Exploring a nanobody's interface with a bacterial RNA methyltransferase

The starting design is a 122-residue nanobody that sits against its target, a bacterial 23S rRNA (guanosine-2'-O-)-methyltransferase, mainly through its CDR2 and CDR3 loops. All structures and binding effects here are computed, and only experiments could confirm them.

Target sequence: MKTEILFGIHPVFEALRAARRNFFEIYIAKENALKRFEKMVAADSESYSIGQQLKQISVKNIQASELKSMAATEFHQGIGAKVSPYPLTDLSDILGSAESNPFLLLLDNVVDTHNLGALVRTGLCVGTHGIIIPKDRSALPTPAVSKASAGALEHVFLARVTNLVNTIKELRKKGVWIAGMDKSGDHSVFASDLTCPIGIVIGGEEKGLRPLVKKHCDFLMSIPQKGPVNSLNASVAGAVTMYEAFRQRGI

Starting nanobody: QVQLQESGGGLVQAGGSLRLSCAASGNLENAASMGWYRQAPGKEREFVASITWGGWTNYADSVKGRFTISRDNAKNTVYLQMNSLKPEDTAVYYCAVKIFRRGSPPVPDYYWGQGTQVTVSS

Structure prediction before any mutation:
Amino acid sequence: MKTEILFGIHPVFEALRAARRNFFEIYIAKENALKRFEKMVAADSESYSIGQQLKQISVKNIQASELKSMAATEFHQGIGAKVSPYPLTDLSDILGSAESNPFLLLLDNVVDTHNLGALVRTGLCVGTHGIIIPKDRSALPTPAVSKASAGALEHVFLARVTNLVNTIKELRKKGVWIAGMDKSGDHSVFASDLTCPIGIVIGGEEKGLRPLVKKHCDFLMSIPQKGPVNSLNASVAGAVTMYEAFRQRGI
Amino acid sequence: QVQLQESGGGLVQAGGSLRLSCAASGNLENAASMGWYRQAPGKEREFVASITWGGWTNYADSVKGRFTISRDNAKNTVYLQMNSLKPEDTAVYYCAVKIFRRGSPPVPDYYWGQGTQVTVSS
């Protein structure tokens, strides 16, 4: 059976709260980590449900060096968990479960773990229905991304697709409008109507959107900026864009 | 050019039901959604419900659970089933089509029907 090692207080807690993974074991390497974790559980509105899950899970006290070896990082905060693999979601299920106009994020060439984590965290905060990553040239939904997202990865619906351009074509046929974020965009994001079924495409920091991806977007948007630096960090551009869509869609 | 024909309005007692229809003709290639708005005397036109070509529906909070929007793709027709009607639902109901032009700035255009009166008596 394939397994993953989640690490960090928030990834373990949020995976329990989301209840989308099978938990085989929880590892405690620091007493302070256990105390912080227990406080988070007790303060949560679903503390009873989480507590019932915890009763069924083996908890092992281990050395910090052992957890470092298992998680392949020293930045585990003294807590980890052996869990089932990350549950990817089919694009069709993302679209079928949307009760209102879809709000999707598509990532083109986002290979940095911290950028993916930040984008996922923001995506959860603004209520995206799904996040789409390509098979190639993308960071994967690893425990490191769960840590970088403060556990938000455990909640989002993430689809991994073979070909982003073909996915864009499919979404457009289904009535989803595709907006690419690019400096050459004709419109400010702040002047654009983002309330339709929409997929927002964010490119990587160095290369932006690939030309073929740009070509298949319905329109391109830009974020106005001043000064000599000619690009925003990908996660910042994504956050500004996602929150403008969130604002328009009824917060 | 898009043209919209509404039908199905009328007088109904509180607690009753009506079903509105809106048939669309003309160029719908870039239509994002079809839906319903309403305007009571002395009030601004307000959103009621919409449905996209992908089948996603949206409802104003005041009508959720009572109104259902649906679409017959073969006839380019949307329906608004209005149940548990209240006097506050009294208004002229307008069908609307929201259009986006591909390759253009995403500024929506709206095409409107002439409206159909719905009157809910107490």
């Amino acid at each position: 059976m394939k397994t993953e090692i989640l690490f960090g207080i928030h990834p373990v807690f949020e995976a329990l709260r989301a209840a989308r993974r099978n938990f085989f074991e929880i590892y405690i390497a620091k007493e302070n980590a256990l105390k912080r974790f227990e406080k988070m559980v007790a303060a949560d509105s679903e503390s009873y449900s989480i507590g019932q899950q915890l009763k069924q899970i083996s908890v092992k006290n281990i050395q910090a060096s052992e957890l470092k070896s298992m998680a392949a990082t020293e930045f585990h905060q003294g807590i980890g968990a052996k869990v089932s693999p990350y549950p990817l979601t089919d694009l069709s299920d993302i679209l079928g479960s949307a009760e209102s106009n879809p709000f999707l994020l598509l990532l083109d060439n986002v290979v940095d773990t911290h950028n993916l984590g930040a984008l996922v965290r923001t995506g959860l905060c603004v209520g995206t229905h799904g996040i789409i990553i390509p098979k190639d040239r993308s960071a994967l939904p690893t425990p490191a991304v769960s840590k970088a997202s403060a556990g938000a990865l455990e909640h989002v619906f993430l689809a991994r697709v073979t070909n982003l351009v073909n996915t864009i074509k499919e979404l457009r046929k289904k009535g989803v409008w595709i907006a690419g974020m690019d400096k050459s965009g004709d419109h400010s994001v702040f002047a654009s109507d983002l309330t339709c079924p929409i997929g927002i495409v964010i490119g990587g920091e160095e290369k932006g959107l690939r030309p073929l991806v740009k070509k298949h977007c319905d329109f391109l948007m830009s974020i106005p900026q001043k000064g000599p630096v000619n690009s925003l960090n990908a996660s910042v551009a994504g956050a500004v864009t996602m929150y403008e869509a969130f604002r328009q869609r009824g917060i | 050019q898009v043209q919209l024909q509404e039908s199905g309005g009328g007088l109904v007692q509180a607690g009753g039901s009506l079903r509105l229809s809106c048939a669309a003709s003309g160029n719908l290639e870039n239509a994002a959604s079809m839906g319903w708005y309403r305007q009571a005397p002395g009030k601004e036109r307000e959103f009621v419900a919409s449905i996209t070509w992908g089948g996603w529906t949206n409802y104003a909070d005041s009508v959720k659970g009572r109104f259902t929007i649906s679409r017959d793709n073969a006839k380019n027709t949307v329906y608004l089933q209005m149940n548990s009607l209240k006097p506050e639902d009294t208004a002229v109901y307008y069908c609307a089509v929201k259009i986006f032009r591909r390759g253009s700035p995403p500024v929506p255009d709206y095409y409107w029907g002439q409206g159909t009166q719905v009157t809910v008596s107490s």

Residues are numbered sequentially along each chain, not by an antibody scheme. In CDR2, Trp56 lies against a target patch that includes Pro102, Val176 and Pro197. In CDR3, Phe100 rests on the target's Trp177, Lys98 and Arg102 form salt bridges with its Asp193 and Asp218 respectively, and Pro105 and Pro106 lean on its His187. Each mutant is made from, and compared with, the best design so far, called the working design.

What happens on changing the binder's tryptophan 56 to proline? Prediction: a large loss of binding. The tryptophan spreads across the target's Ala98, Ser100, Asn101, Pro102, Val176 and Pro197, whereas the mutant cannot be placed reliably. Proline probably covers too little of this patch, and may also distort CDR2.

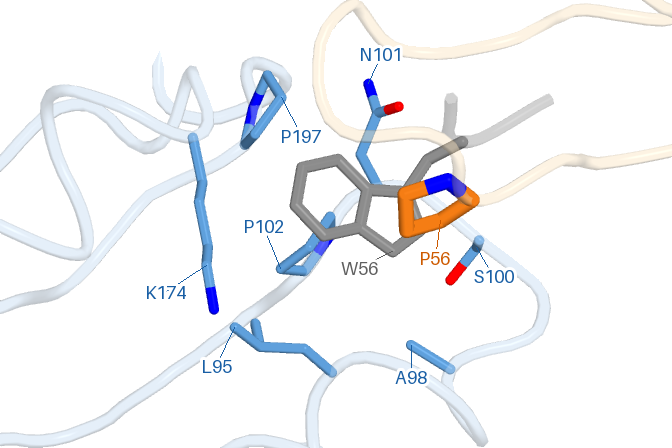
Tryptophan 56 to proline, with the old side chain in gray, the new in orange, and target residues including Ala98, Pro102 and Pro197 in blue. Throughout, dashed lines are the polar contacts of just the one model drawn; the discussion ignores those that don't recur across predictions.

How about proline 106 to arginine, in CDR3? Prediction: this is expected to be a much weaker binder. The proline touches the target's His187, Ser192 and Phe219 and makes a backbone hydrogen bond with Asp193. With arginine no dependable pose emerges, so a poor fit for the long, charged side chain is only an inference.

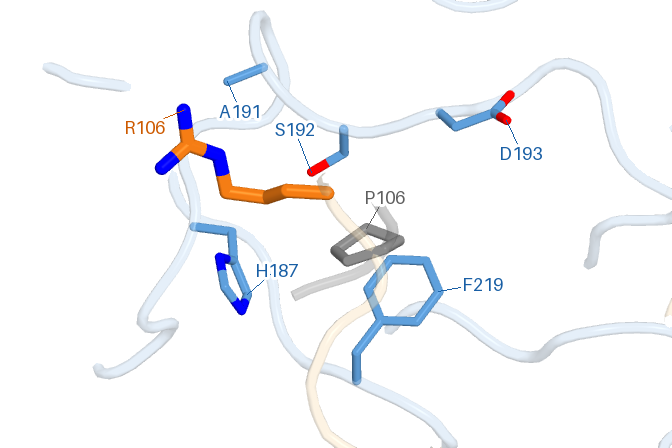
Proline 106 to arginine, beside the target's His187, Ser192, Asp193 and Phe219.

What about a smaller replacement, proline 106 to serine? Prediction: this also ranks far lower. The modelled placement is again uncertain. Since small and large replacements both fare badly, the proline ring's shape or stiffness may matter more than size alone.

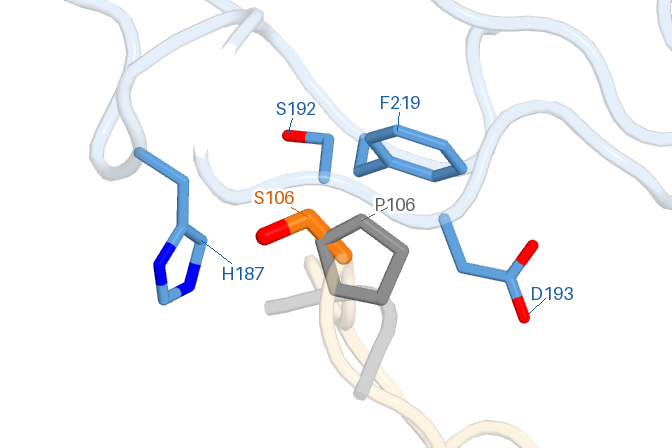
Proline 106 to serine, with the target's His187, Ser192, Asp193 and Phe219.

What does lysine 98 to serine do in CDR3? Prediction: a gain in binding, making this the working design. The lysine's salt bridge to the target's Asp193 and hydrogen bond to Thr195 disappear, and serine makes no lasting contact. The binder's Ala32 also leaves the target's Trp177. These losses do not explain the gain.

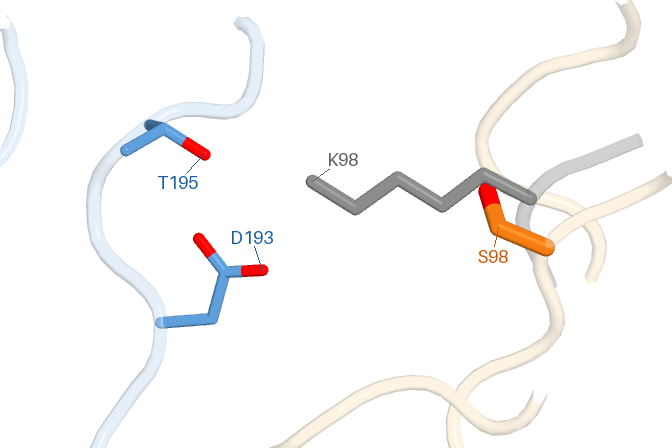
Lysine 98 to serine, near the target's Asp193 and Thr195.

With Ser98 in place, how does the binder's proline 106 to valine fare? Prediction: it ranks lower. Valine keeps the contact with the target's His187 and the backbone bond to Asp193, but trades Ser192 and Phe219 for Ala191. Losing the aromatic surface of Phe219 may be the cost.

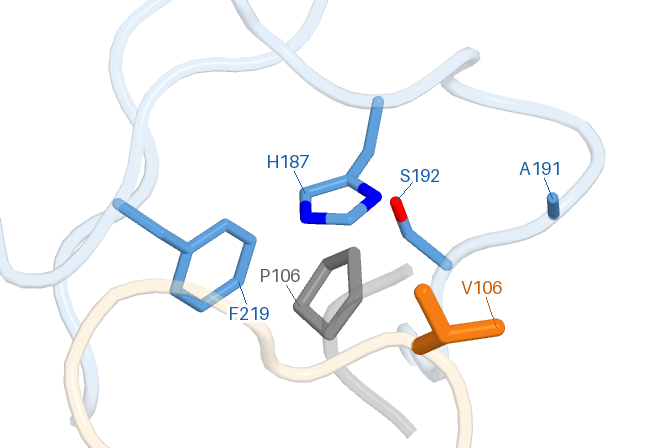
Proline 106 to valine, among the target's His187, Ala191, Ser192 and Phe219.

What follows from phenylalanine 100 to arginine, in CDR3? Prediction: the substitution improves binding and is carried forward. Phenylalanine touches the target's Trp177 and Cys196. Arginine stays against Trp177, forms a salt bridge with Asp218 and hydrogen-bonds to the backbone of Arg172, which plausibly outweighs sitting near that residue's positive charge.

The pose shifts too. The binder's Thr52 leaves the target's Pro197 for Gly175 and the Lys174 backbone, Ala32 returns to the target's Trp177, and Trp56 lets go of the target's Ser100 and Asn101.

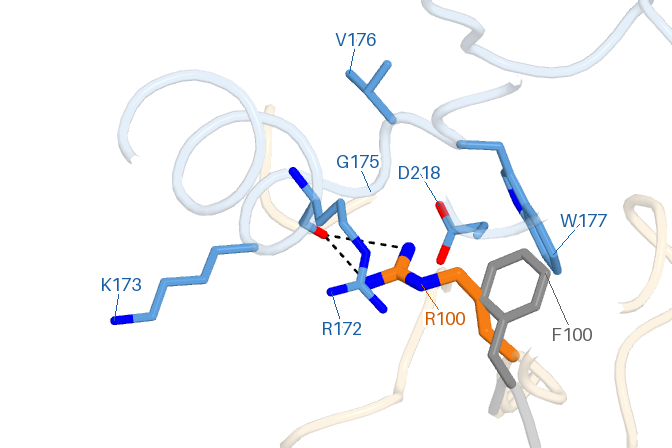
Phenylalanine 100 to arginine, with the old binder laid onto the new pose beside the target's Arg172, Trp177 and Asp218.

What if the earlier substitution is now reversed, serine 98 to lysine? Prediction: a stronger binder, and the new working design. Neither residue holds a steady target contact in this pose, so the effect seems indirect. The binder's Arg100 gains a hydrogen bond to the target's Val176 backbone and Pro105 reaches the target's Ser192, while Arg102 loses a bond to the target's Lys215 backbone. The preferred residue at one position can evidently depend on another.

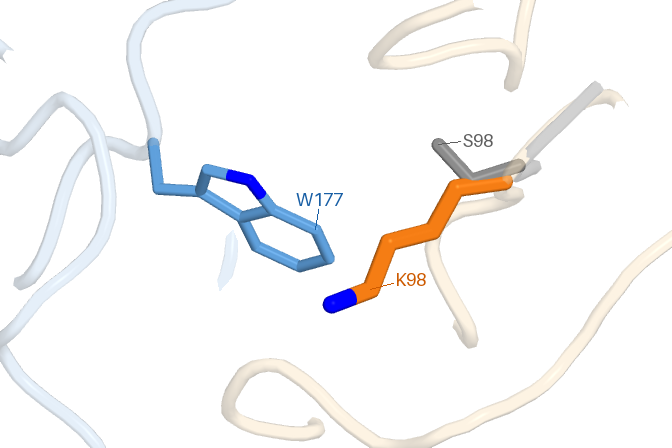
Serine 98 to lysine, with the target's Trp177.

How does the binder respond to tryptophan 53 to arginine, in CDR2? Prediction: binding is greatly impaired. Tryptophan lies against the target's Lys174, and their backbones share a hydrogen bond. Arginine keeps no stable contact, perhaps because a positive side chain is a poorer neighbor for lysine than an aromatic ring.

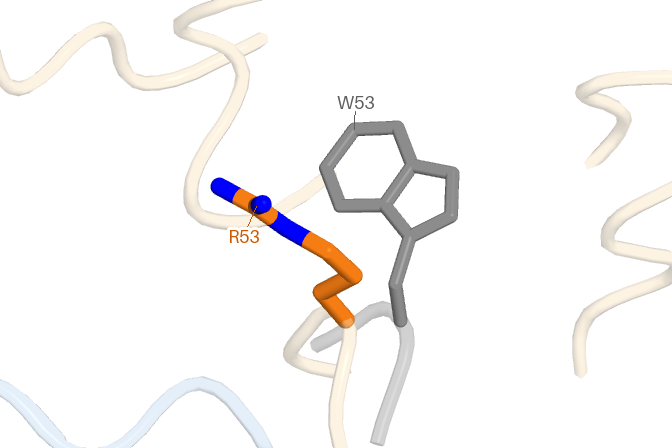
Tryptophan 53 to arginine, with the old binder laid onto the new pose.

And proline 105 to tyrosine, in CDR3? Prediction: it ranks far lower. Tyrosine retains proline's contacts with the target's His187, Ser192 and Phe219 and adds a hydrogen bond to the Asp193 backbone. However, the binder's Gly103 loses its backbone bonds to the target's His187 and Asp218, and Trp56 slips off the target's Ala98. Proline may be holding the loop in shape.

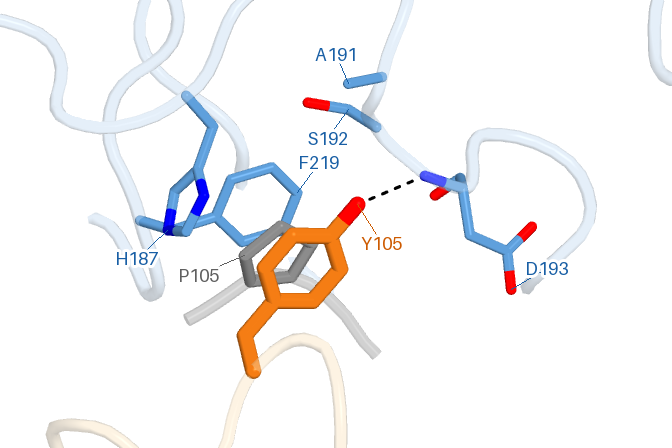
Proline 105 to tyrosine, beside the target's His187, Ser192, Asp193 and Phe219.

What about the binder's arginine 100 to lysine, which keeps the charge? Prediction: a large loss of binding. Lysine still meets the target's Trp177 and Asp218 but lacks the hydrogen bonds to the Arg172 and Val176 backbones. CDR2 also loses contacts at the target's Lys174 and Gly175. Arginine's branched, hydrogen-bonding tip apparently offers something charge alone cannot.

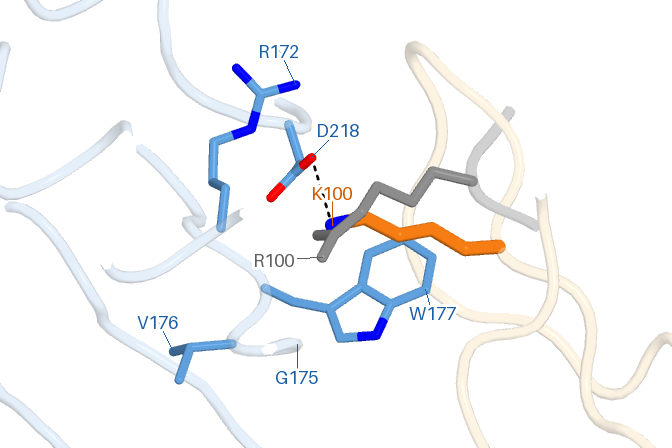
Arginine 100 to lysine, with the target's Arg172, Val176, Trp177 and Asp218.

How does proline 106 to isoleucine affect the binder? Prediction: it is expected to bind much more weakly. In the working design, this proline now nestles against the target's Trp177, Asp193, Cys196 and Phe219. Isoleucine reaches only His187, the pose shifts, and CDR2 loosens at the target's Lys174 and Gly175. The binder's Lys98 regains its salt bridge to Asp193, without making up the difference.

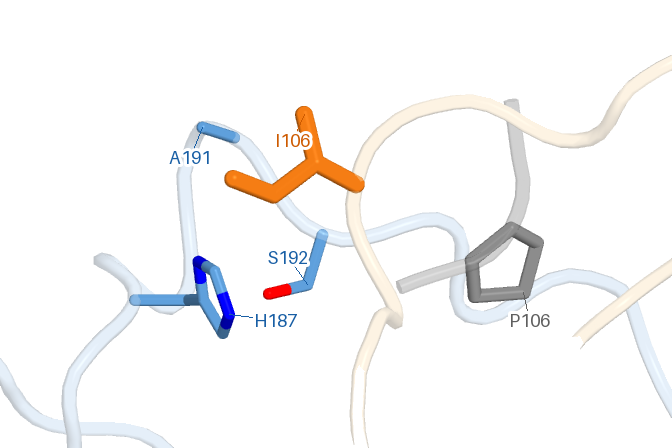
Proline 106 to isoleucine, with the old binder laid onto the new pose near the target's His187, Ala191 and Ser192.

What comes of asparagine 58 to histidine, in CDR2? Prediction: the mutant ranks far lower. Asparagine hydrogen-bonds to the target's Asn101, while histidine yields no trustworthy pose. The bulkier ring may not suit that bond's geometry.

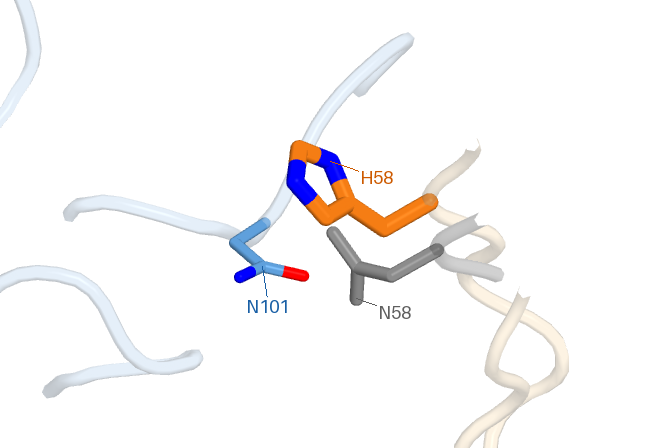
Asparagine 58 to histidine, next to the target's Asn101.

What if the binder's charge is reversed, with arginine 100 to glutamate? Prediction: binding is strongly impaired. Glutamate still touches the target's Trp177, but loses the Asp218 salt bridge and the backbone bonds, and sits near the negatively charged Asp193. Repulsion probably adds to the cost, and CDR2 again sheds contacts at the target's Lys174 and Gly175.

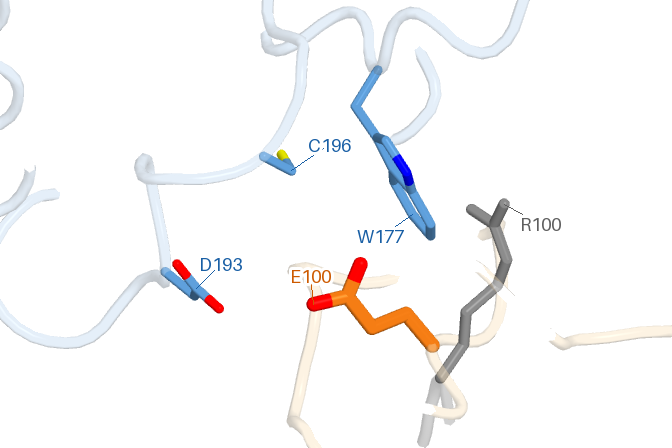
Arginine 100 to glutamate, with the old binder laid onto the new pose by the target's Trp177, Asp193 and Cys196.

Where does proline 105 to isoleucine leave the binder? Prediction: a large loss of binding. Proline sits against the target's His187, Ser192 and Phe219, whereas isoleucine only grazes His187, and neighboring Pro106 loses the target's Cys196. As with tyrosine, the missing backbone constraint may be responsible.

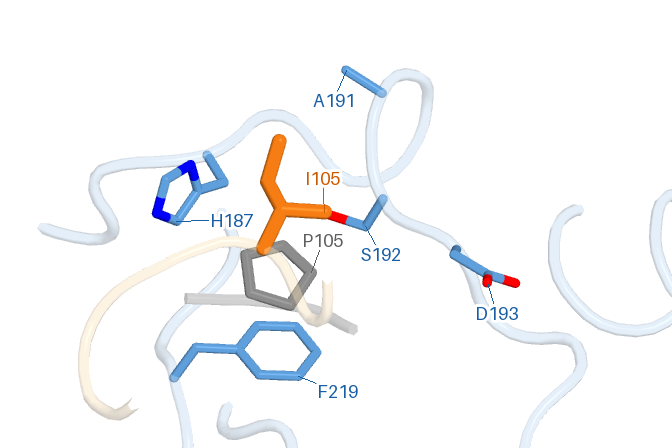
Proline 105 to isoleucine, near the target's His187, Ser192 and Phe219.

How does proline 106 to valine fare now that the binder carries Lys98 and Arg100? Prediction: a much weaker binder. Proline's contacts with the target's Trp177, Asp193, Cys196 and Phe219 give way to glancing ones with His187, Ala191 and Asp193, and the pose shifts. The penalty is larger than before, possibly because this pose relies more on proline.

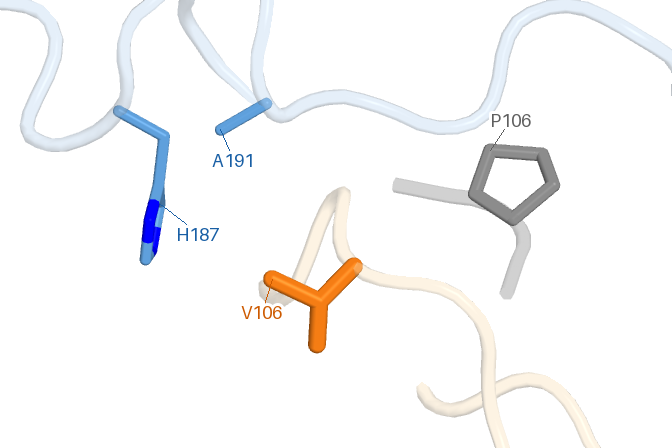
Proline 106 to valine, with the old binder laid onto the new pose beside the target's His187 and Ala191.

The best design overall differs from the start only by phenylalanine 100 to arginine, since position 98 returns to lysine. It ranks far higher than the starting design, and its interface is predicted with confidence.

Final nanobody: QVQLQESGGGLVQAGGSLRLSCAASGNLENAASMGWYRQAPGKEREFVASITWGGWTNYADSVKGRFTISRDNAKNTVYLQMNSLKPEDTAVYYCAVKIRRRGSPPVPDYYWGQGTQVTVSS

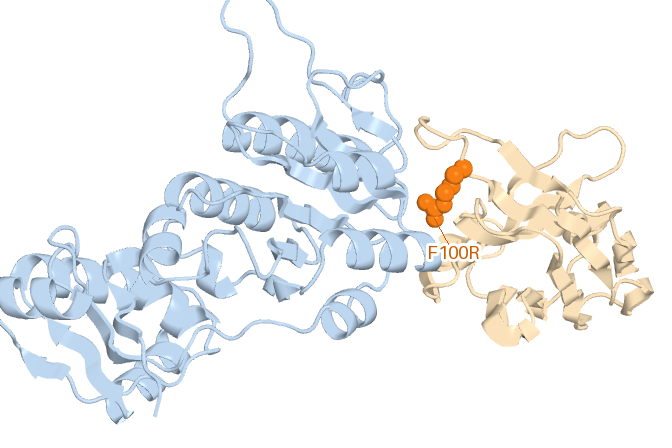
The final complex, with the target in pale blue, the binder in pale orange and the substituted Arg100 as orange spheres.

For this target, the predictions favor arginine at binder position 100, where it can lie on the target's Trp177, pair with Asp218 and hydrogen-bond to the Arg172 and Val176 backbones. They favor compact, rigid prolines at 105 and 106, which together cover the target's His187, Phe219 and Trp177, with nearby Gly103 supplying backbone bonds. In CDR2, they favor tryptophans at 53 and 56, against the target's Lys174 and the patch around Pro102, and asparagine at 58 to meet the target's Asn101. Lysine is preferred to serine at 98 once Arg100 is present, despite making no steady contact.

The predictions argue against lysine or glutamate at 100, arginine at 53, proline at 56, histidine at 58, and every tested replacement for the prolines at 105 and 106.